Designing a minibinder for ribosomal protein uL13

A surface that mixes nonpolar side chains with arginine and lysine poses a double problem: a binder must cover the oily groups while leaving the charged ones with water or a suitable partner. The target here, large ribosomal subunit protein uL13 from the Parcubacteria group, presents such a surface to a three-helix binder of 63 residues. All structures and outcomes described are computed predictions, not experimental measurements.

Target sequence: MTMARIIHTIDAADKIAGRLASQIAVLLQGKHKPSYQPNIDGGDAVHIENAGKMRFSGKKLEKKVYHRFTGYPGGIRTTRLSELFENRPEHVLRMMVQNMLPKNKLRNGMLKRLSFVKDKK

Starting binder sequence: DEFDERMLRTLKRMAREIVANPGDEEYVAVFILLADERLEDVEDPDLRRQMREAYRAVMAAIQ

The two are predicted to dock like this:
């Protein structure tokens, strides 16, 4: 009889995004468990709160500007890379975790156990 | 260590993908976030050098 999956609720506020993503990847894989086996998906579920309040450790993202041609005359767009996180922090964190998981058959199942709790305020 | 080696492989793969498609702004932002955070903490000079090379390749591709 297998043990039930544990649900980890993590408050992302003030967390460094890359370290948080690495922690999530460990929990989703179950590498924190002594019973870990790479061919068995025995990892846990992770619920993330306040993804929009994550911190960046470096300042380069806030200073970097991405120039995009829009395909029409006079159409150079300038985007501050940090603005992409303001609109979709949950998607960004999911992409970070996805790139830290092993590329195998179990990855999609692990990612399905990563969820985000909606803010009430 | 193992985390830094995995991160280097990830950054190198992402850099190749960005060079092939520099218009994916969200993917570029994720790359910059990961690289910037890792470069501040990595101690192994060979791993740091390779991470910087991947970072520079991305910066050149999105200029």
């Amino acid at each position: 009889m297998t043990m039930a999956r544990i649900i980890h609720t993590i408050d992302a506020a003030d967390k460094i995004a890359g370290r948080l993503a690495s922690q999530i990847a460990v929990l989703l894989q179950g590498k924190h468990k002594p019973s870990y086996q790479p061919n068995i998906d025995g990892g846990d579920a992770v619920h993330i709160e306040n993804a929009g309040k994550m911190r960046f450790s470096g300042k380069k993202l806030e200073k970097k500007v991405y120039h995009r041609f829009t395909g029409y005359p006079g159409g150079i767009r300038t985007t501050r890379l940090s603005e992409l996180f303001e609109n979709r922090p949950e998607h960004v964190l999911r992409m970070m975790v996805q790139n830290m998981l092993p590329k195998n058959k179990l990855r999609n199942g692990m990612l399905k156990r990563l969820s985000f709790v909606k803010d009430k305020k | 260590d193992e985390f830094d080696e995995r991160m280097l492989r990830t950054l190198k793969r992402m850099a190749r993908e960005i060079v092939a498609n520099p218009g994916d702004e969200e993917y570029v932002a994720v790359f910059i976030l990961l690289a910037d955070e890792r470069l501040e903490d990595v101690e192994d000079p060979d791993l740091r050098r390779q991470m910087r090379e991947a970072y520079r390749a991305v910066m050149a591709a999105i200029q």

Each trial alters the working design, the best binder so far, and is compared with it. Substitutions carry forward only when the variant ranks better.

Trial 1. With serine in place of Glu26 and isoleucine in place of Leu34, both in helix 2, the binder ranks about the same. Position 26 trades a salt bridge to target Arg88 and a hydrogen bond to target His91 for packing against target Leu84 and Met95, perhaps an even exchange. Ile34, like the leucine, touches target Met96.

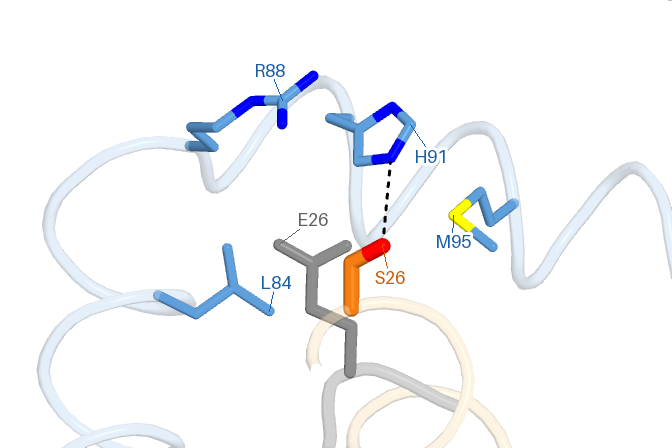
Serine (orange) in place of Glu26 (gray), with target Leu84, Arg88, His91 and Met95 (blue). Here and below, any dashes link polar atoms that lie close in one sampled model; the text counts only contacts that most of the models share.

Trial 2. Proline in place of Asp1 and valine in place of Ile62 leave the ranking essentially unchanged. Neither residue at position 1 has a lasting target contact. In helix 3, the shorter valine loses touch with target Tyr66, while binder Glu37 gains packing against target Gly18.

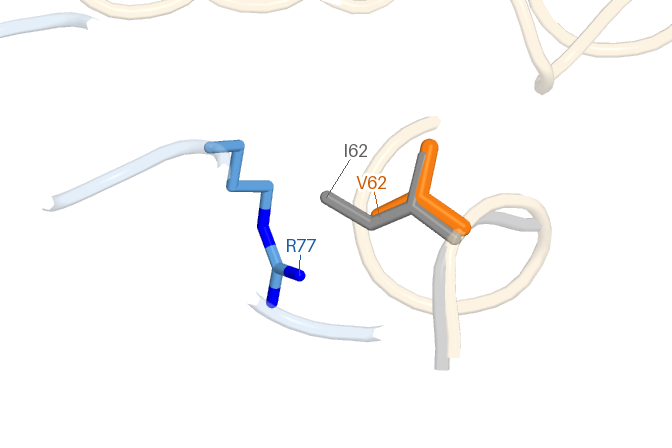
Valine in place of Ile62, with target Arg77 and the old binder overlaid on the new pose.

Trial 3. Helix 2 receives isoleucine in place of Glu25 and tyrosine in place of Glu26, and the variant ranks about level. Position 25 shifts from target Arg68 to target Tyr66. The new ring lies against target Leu84, Arg88, His91 and Val92, which may offset the lost polar bonds of Glu26.

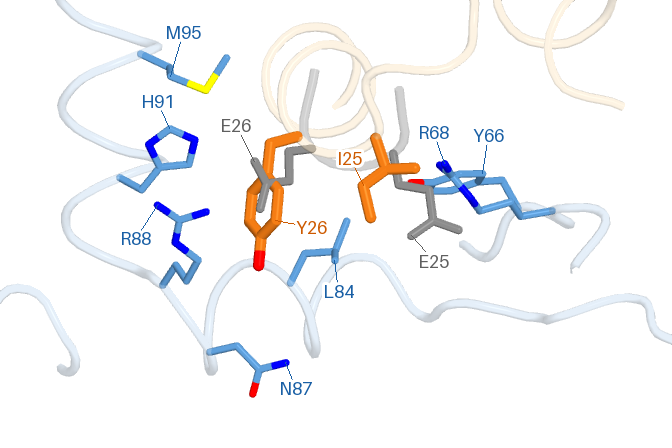
Isoleucine and tyrosine in place of Glu25 and Glu26, with target Tyr66, Arg68, Arg88 and His91.

Trial 4. Phenylalanine in place of Asp24, lysine in place of Glu37, tyrosine in place of Arg38 and leucine in place of Ile62 make no appreciable difference. The pose shifts, and loop residue Phe24 reaches target Met95. Lys37 rests against target Gly18 and Met100 without the glutamate's backbone hydrogen bonds, Tyr38 removes a positive charge near target Arg19, and Leu62 still meets target Tyr66. Gains and losses may cancel.

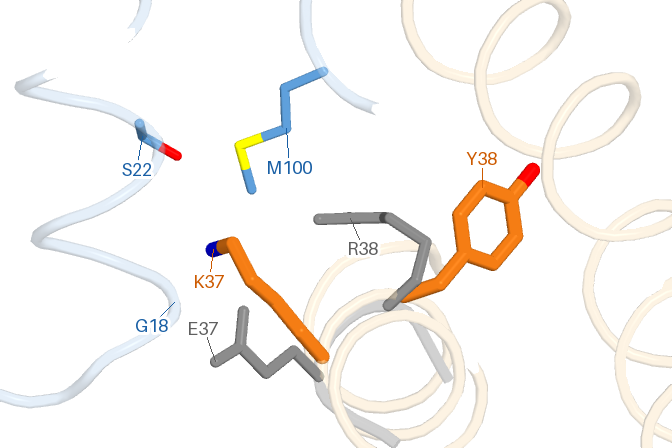
Lysine and tyrosine in place of Glu37 and Arg38, with target Gly18, Ser22 and Met100 and the old binder overlaid on the new pose.

Trial 5. A variant with leucine in place of Ala29 and phenylalanine in place of Tyr55 ranks much as before. Where alanine meets target Phe85, leucine also reaches target Leu81, Leu84 and Val92. Position 55 in helix 3 stays peripheral. The pose shifts and contacts with target Ile16, Ser22 and Lys60 lapse, possibly offsetting the added packing.

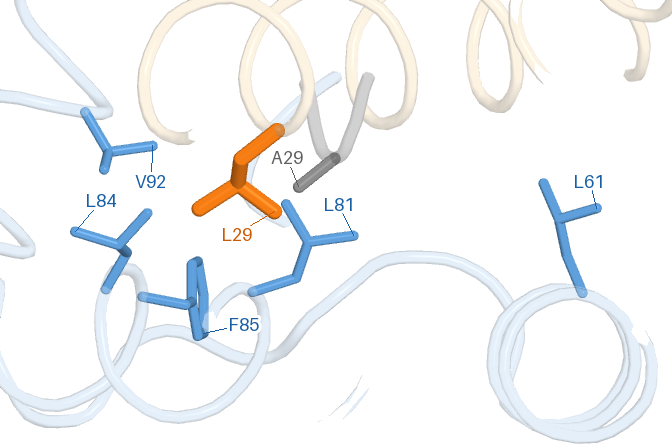
Leucine in place of Ala29, with target Leu81, Leu84, Phe85 and Val92.

Trial 6. With phenylalanine in place of Thr10 in helix 1 and tryptophan in place of Leu34, the binder ranks worse. The threonine hydrogen-bonds to the backbone of target Asn99, and the leucine touches target Met96. The rings may be too bulky, but the variant cannot be placed reliably, so its contacts are unknown.

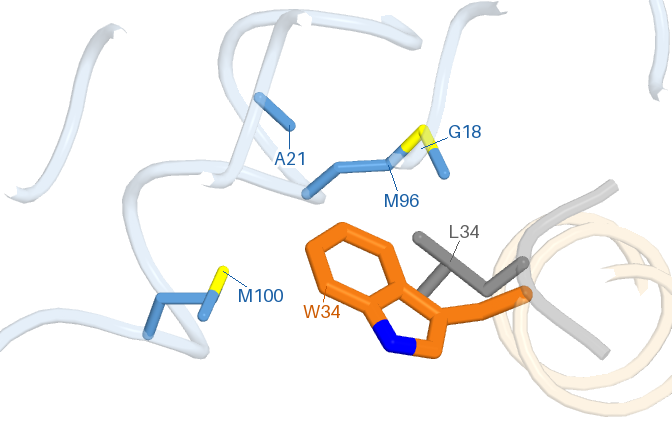
Tryptophan in place of Leu34, with target Gly18, Ala21, Met96 and Met100.

Trial 7. Methionine in place of Glu2, glutamate in place of Met14, leucine in place of Glu25 and methionine in place of Ala29 together rank worse. In the working design, positions 14, 25 and 29 touch target Asn99, Arg68 and Phe85 respectively, while position 2 has no regular partner. The new pose is too uncertain to reveal a cause.

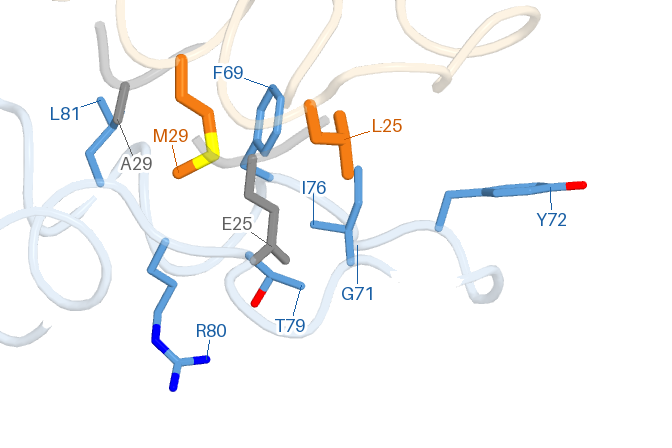
Leucine and methionine in place of Glu25 and Ala29, with target Phe69, Tyr72, Thr79 and Leu81.

Trial 8. The binder takes lysine in place of Phe3, asparagine in place of Gly23, arginine in place of Ile32 and lysine in place of Glu40, and ranks far worse. No dependable pose emerges. Phe3 and Ile32 ordinarily lie against target Ser22 and Leu81. Losing these nonpolar side chains while adding positive charge near a basic surface is a plausible cause.

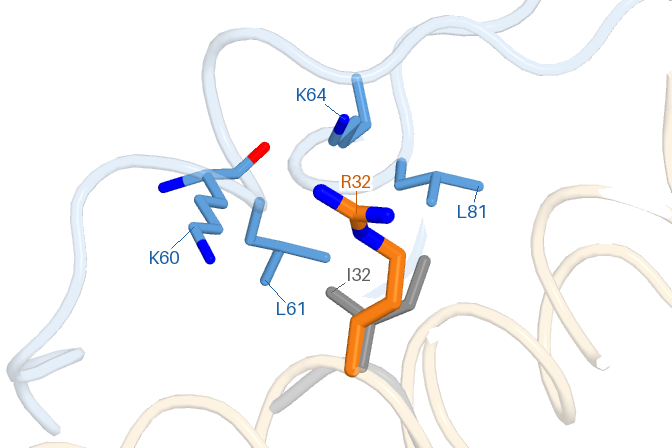
Arginine in place of Ile32, overlaid on the earlier pose, with target Lys60, Leu61, Lys64 and Leu81.

Trial 9. Arginine in place of Glu26 and glutamate in place of Asp36 rank worse. The salt bridge to target Arg88 becomes a meeting of like charges. Since variants with neutral residues at 26 hold their rank, repulsion is a likelier problem than the missing bridge. Position 36 also moves from target Gly58 and Lys60 to target Lys64 and may contribute.

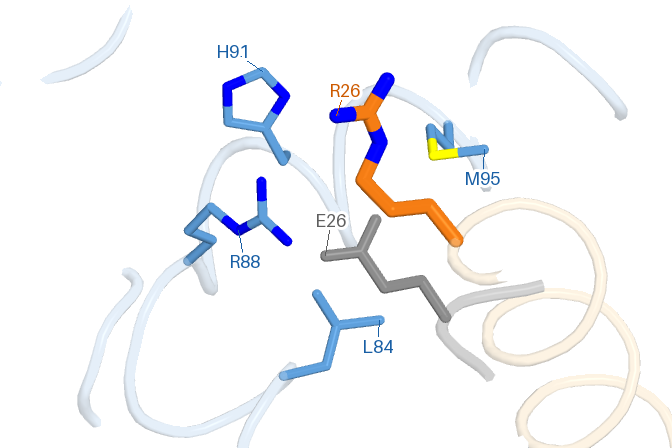
Arginine in place of Glu26, with target Leu84, Arg88, His91 and Met95.

Trial 10. With tyrosine in place of Phe3 and isoleucine in place of Val28, the binder ranks better. Tyr3 in helix 1 keeps the contact with target Ser22, adds packing against target Gly18 and Arg19, and hydrogen-bonds to the latter's backbone, as binder Glu37 now does too. Position 28, previously without a partner, grazes target Arg68. Neither substitution is tested alone, and both enter the working design.

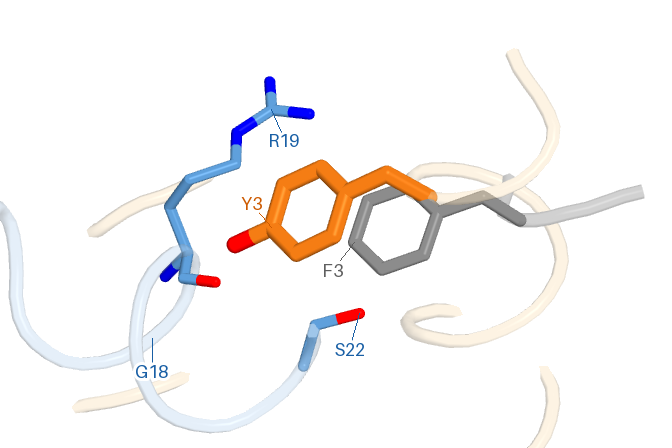
Tyrosine in place of Phe3, with target Gly18, Arg19 and Ser22.

Trial 11. Phenylalanine in place of Tyr3 and histidine in place of Glu17 rank about the same. The ring still covers target Gly18, Arg19 and Ser22 but loses its hydrogen bond, and position 17 loses a salt bridge to target Lys103. Neither bond seems essential, although a new hydrogen bond from binder Arg13 to the backbone of target Leu101 may compensate. The working design keeps Tyr3.

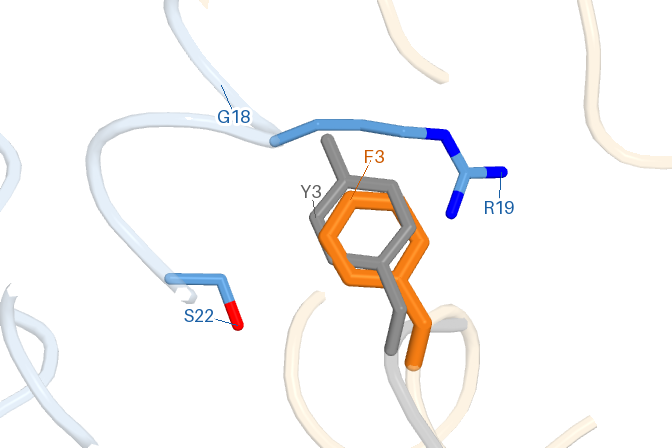
Phenylalanine in place of Tyr3, with target Gly18, Arg19 and Ser22.

Trial 12. Given serine in place of Met14 and phenylalanine in place of Leu33, the variant ranks far worse. Leu33 in helix 2 sits against target Phe56 and Leu81, whereas the ring meets target Ala17, Phe56, Leu61, Phe85 and Met96 in a shifted pose. Serine scarcely reaches target Asn99, the methionine's partner. Crowding at 33, lost packing at 14, or both could be responsible.

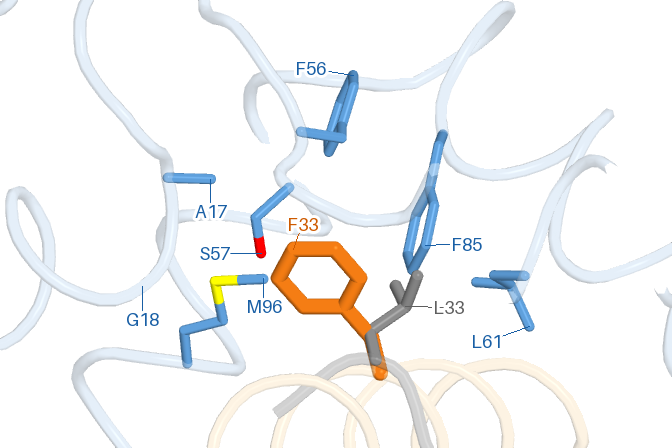
Phenylalanine in place of Leu33, with target Ala17, Phe56, Leu61, Phe85 and Met96.

Trial 13. Glutamine in place of Tyr27 and glycine in place of Ala29 rank better. Glutamine preserves the hydrogen bond to target Asn99, and position 29 still only brushes the target. Binder Val30 and Leu33 now reach target Phe85. Glycine usually destabilizes a helix, but the smaller residues may let helix 2 settle more snugly. Both substitutions carry forward.

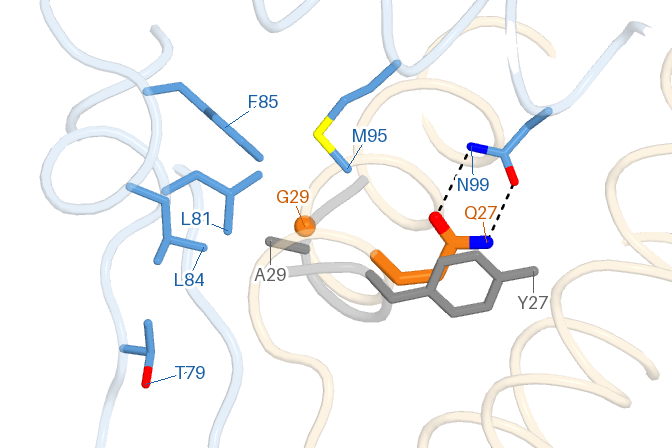
Glutamine and glycine in place of Tyr27 and Ala29, with target Leu81, Leu84, Phe85 and Asn99.

Trial 14. With glutamate in place of Met7, tryptophan in place of Glu17, phenylalanine in place of Glu25 and tyrosine in place of Ile28, the binder ranks far worse. The old residues at 7 and 28 pack against target Met100 and Tyr66, and Glu17 pairs with target Lys103. A charge facing methionine could be costly, but without a trustworthy pose this remains conjecture.

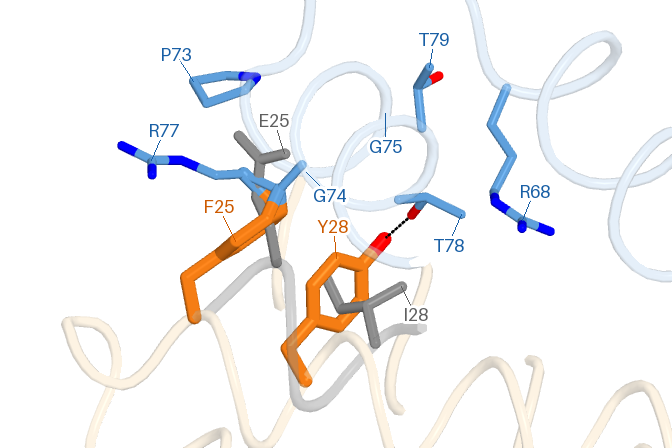
Phenylalanine and tyrosine in place of Glu25 and Ile28, with target Arg68, Pro73, Arg77 and Thr79.

Trial 15. The binder takes isoleucine in place of Thr10, glutamate in place of Asp41, alanine in place of Val58 and valine in place of Ile62, and ranks better. Position 10 turns from target Asn99 to target Met100, a natural partner for isoleucine. Asp41 has by now no lasting contact, whereas the longer glutamate forms a salt bridge with target Arg19. Either change could explain the gain. Position 58 stays off the interface, Val62 keeps contact with target Tyr66, and all four substitutions are retained.

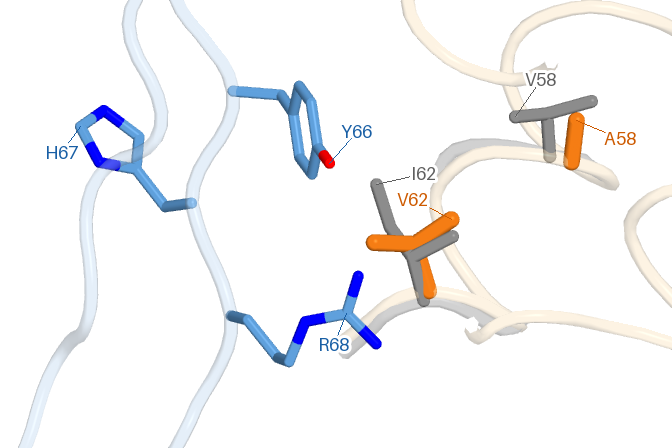
Alanine and valine in place of Val58 and Ile62, with target Tyr66, His67 and Arg68.

Trial 16. Asparagine in place of Tyr3, glutamine in place of Glu25, and tyrosine in place of both Glu37 and Gln63 rank worse. Position 3 lets go of the target, and position 25 loses a salt bridge to target Arg77. Tyr37 hydrogen-bonds to target Arg19 but lacks the glutamate's bonds to the backbone of target Gly18 and Arg19. These losses probably outweigh the added contact of Tyr63 with target Ile76.

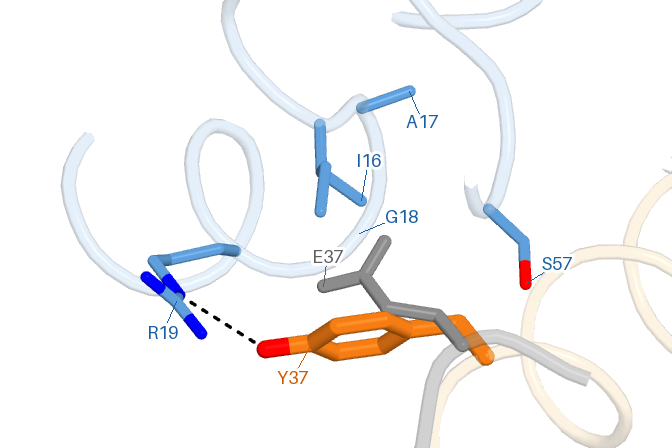
Tyrosine in place of Glu37, with target Ile16, Gly18, Arg19 and Ser57.

The best design comes from trial 15 and ranks far better than the start, with a confidently predicted interface. Its substituted residues are Tyr3, Ile10, Gln27, Ile28, Gly29, Glu41, Ala58 and Val62.

Final binder sequence: DEYDERMLRILKRMAREIVANPGDEEQIGVFILLADERLEEVEDPDLRRQMREAYRAAMAAVQ

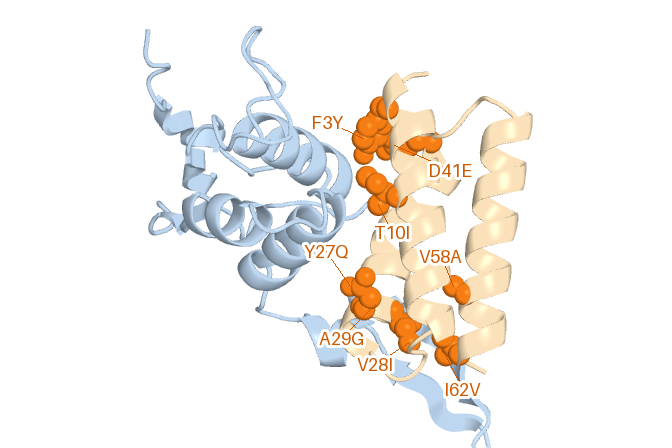
The final complex, with the target pale blue, the binder pale orange and side chains that differ from the start as orange spheres.

The predictions favor an aliphatic face on helix 2, where Val30, Ile32, Leu33 and Leu34 cover the patch around target Phe56, Leu81, Phe85 and Met96, with a small residue at 29. Binder Met7 and Ile10 extend the packing to target Met100, and binder Ile28 and Val62 to target Tyr66.

Around this core, they favor an aromatic ring at binder position 3 and glutamate at 37 beside target Gly18 and Arg19, with methionine at 14 and a hydrogen-bonding residue at 27 facing target Asn99. Binder glutamates at 25, 26 and 41 pair with target Arg77, Arg88 and Arg19, although some replacements at 25, 26 and 37 are tolerated.

The predictions disfavor variants with positive charge at binder positions 3, 26 or 32, large rings at 10, 33 or 34, or polar replacements for Met7 and Met14. Because these substitutions all come in combinations, each warning is an inference.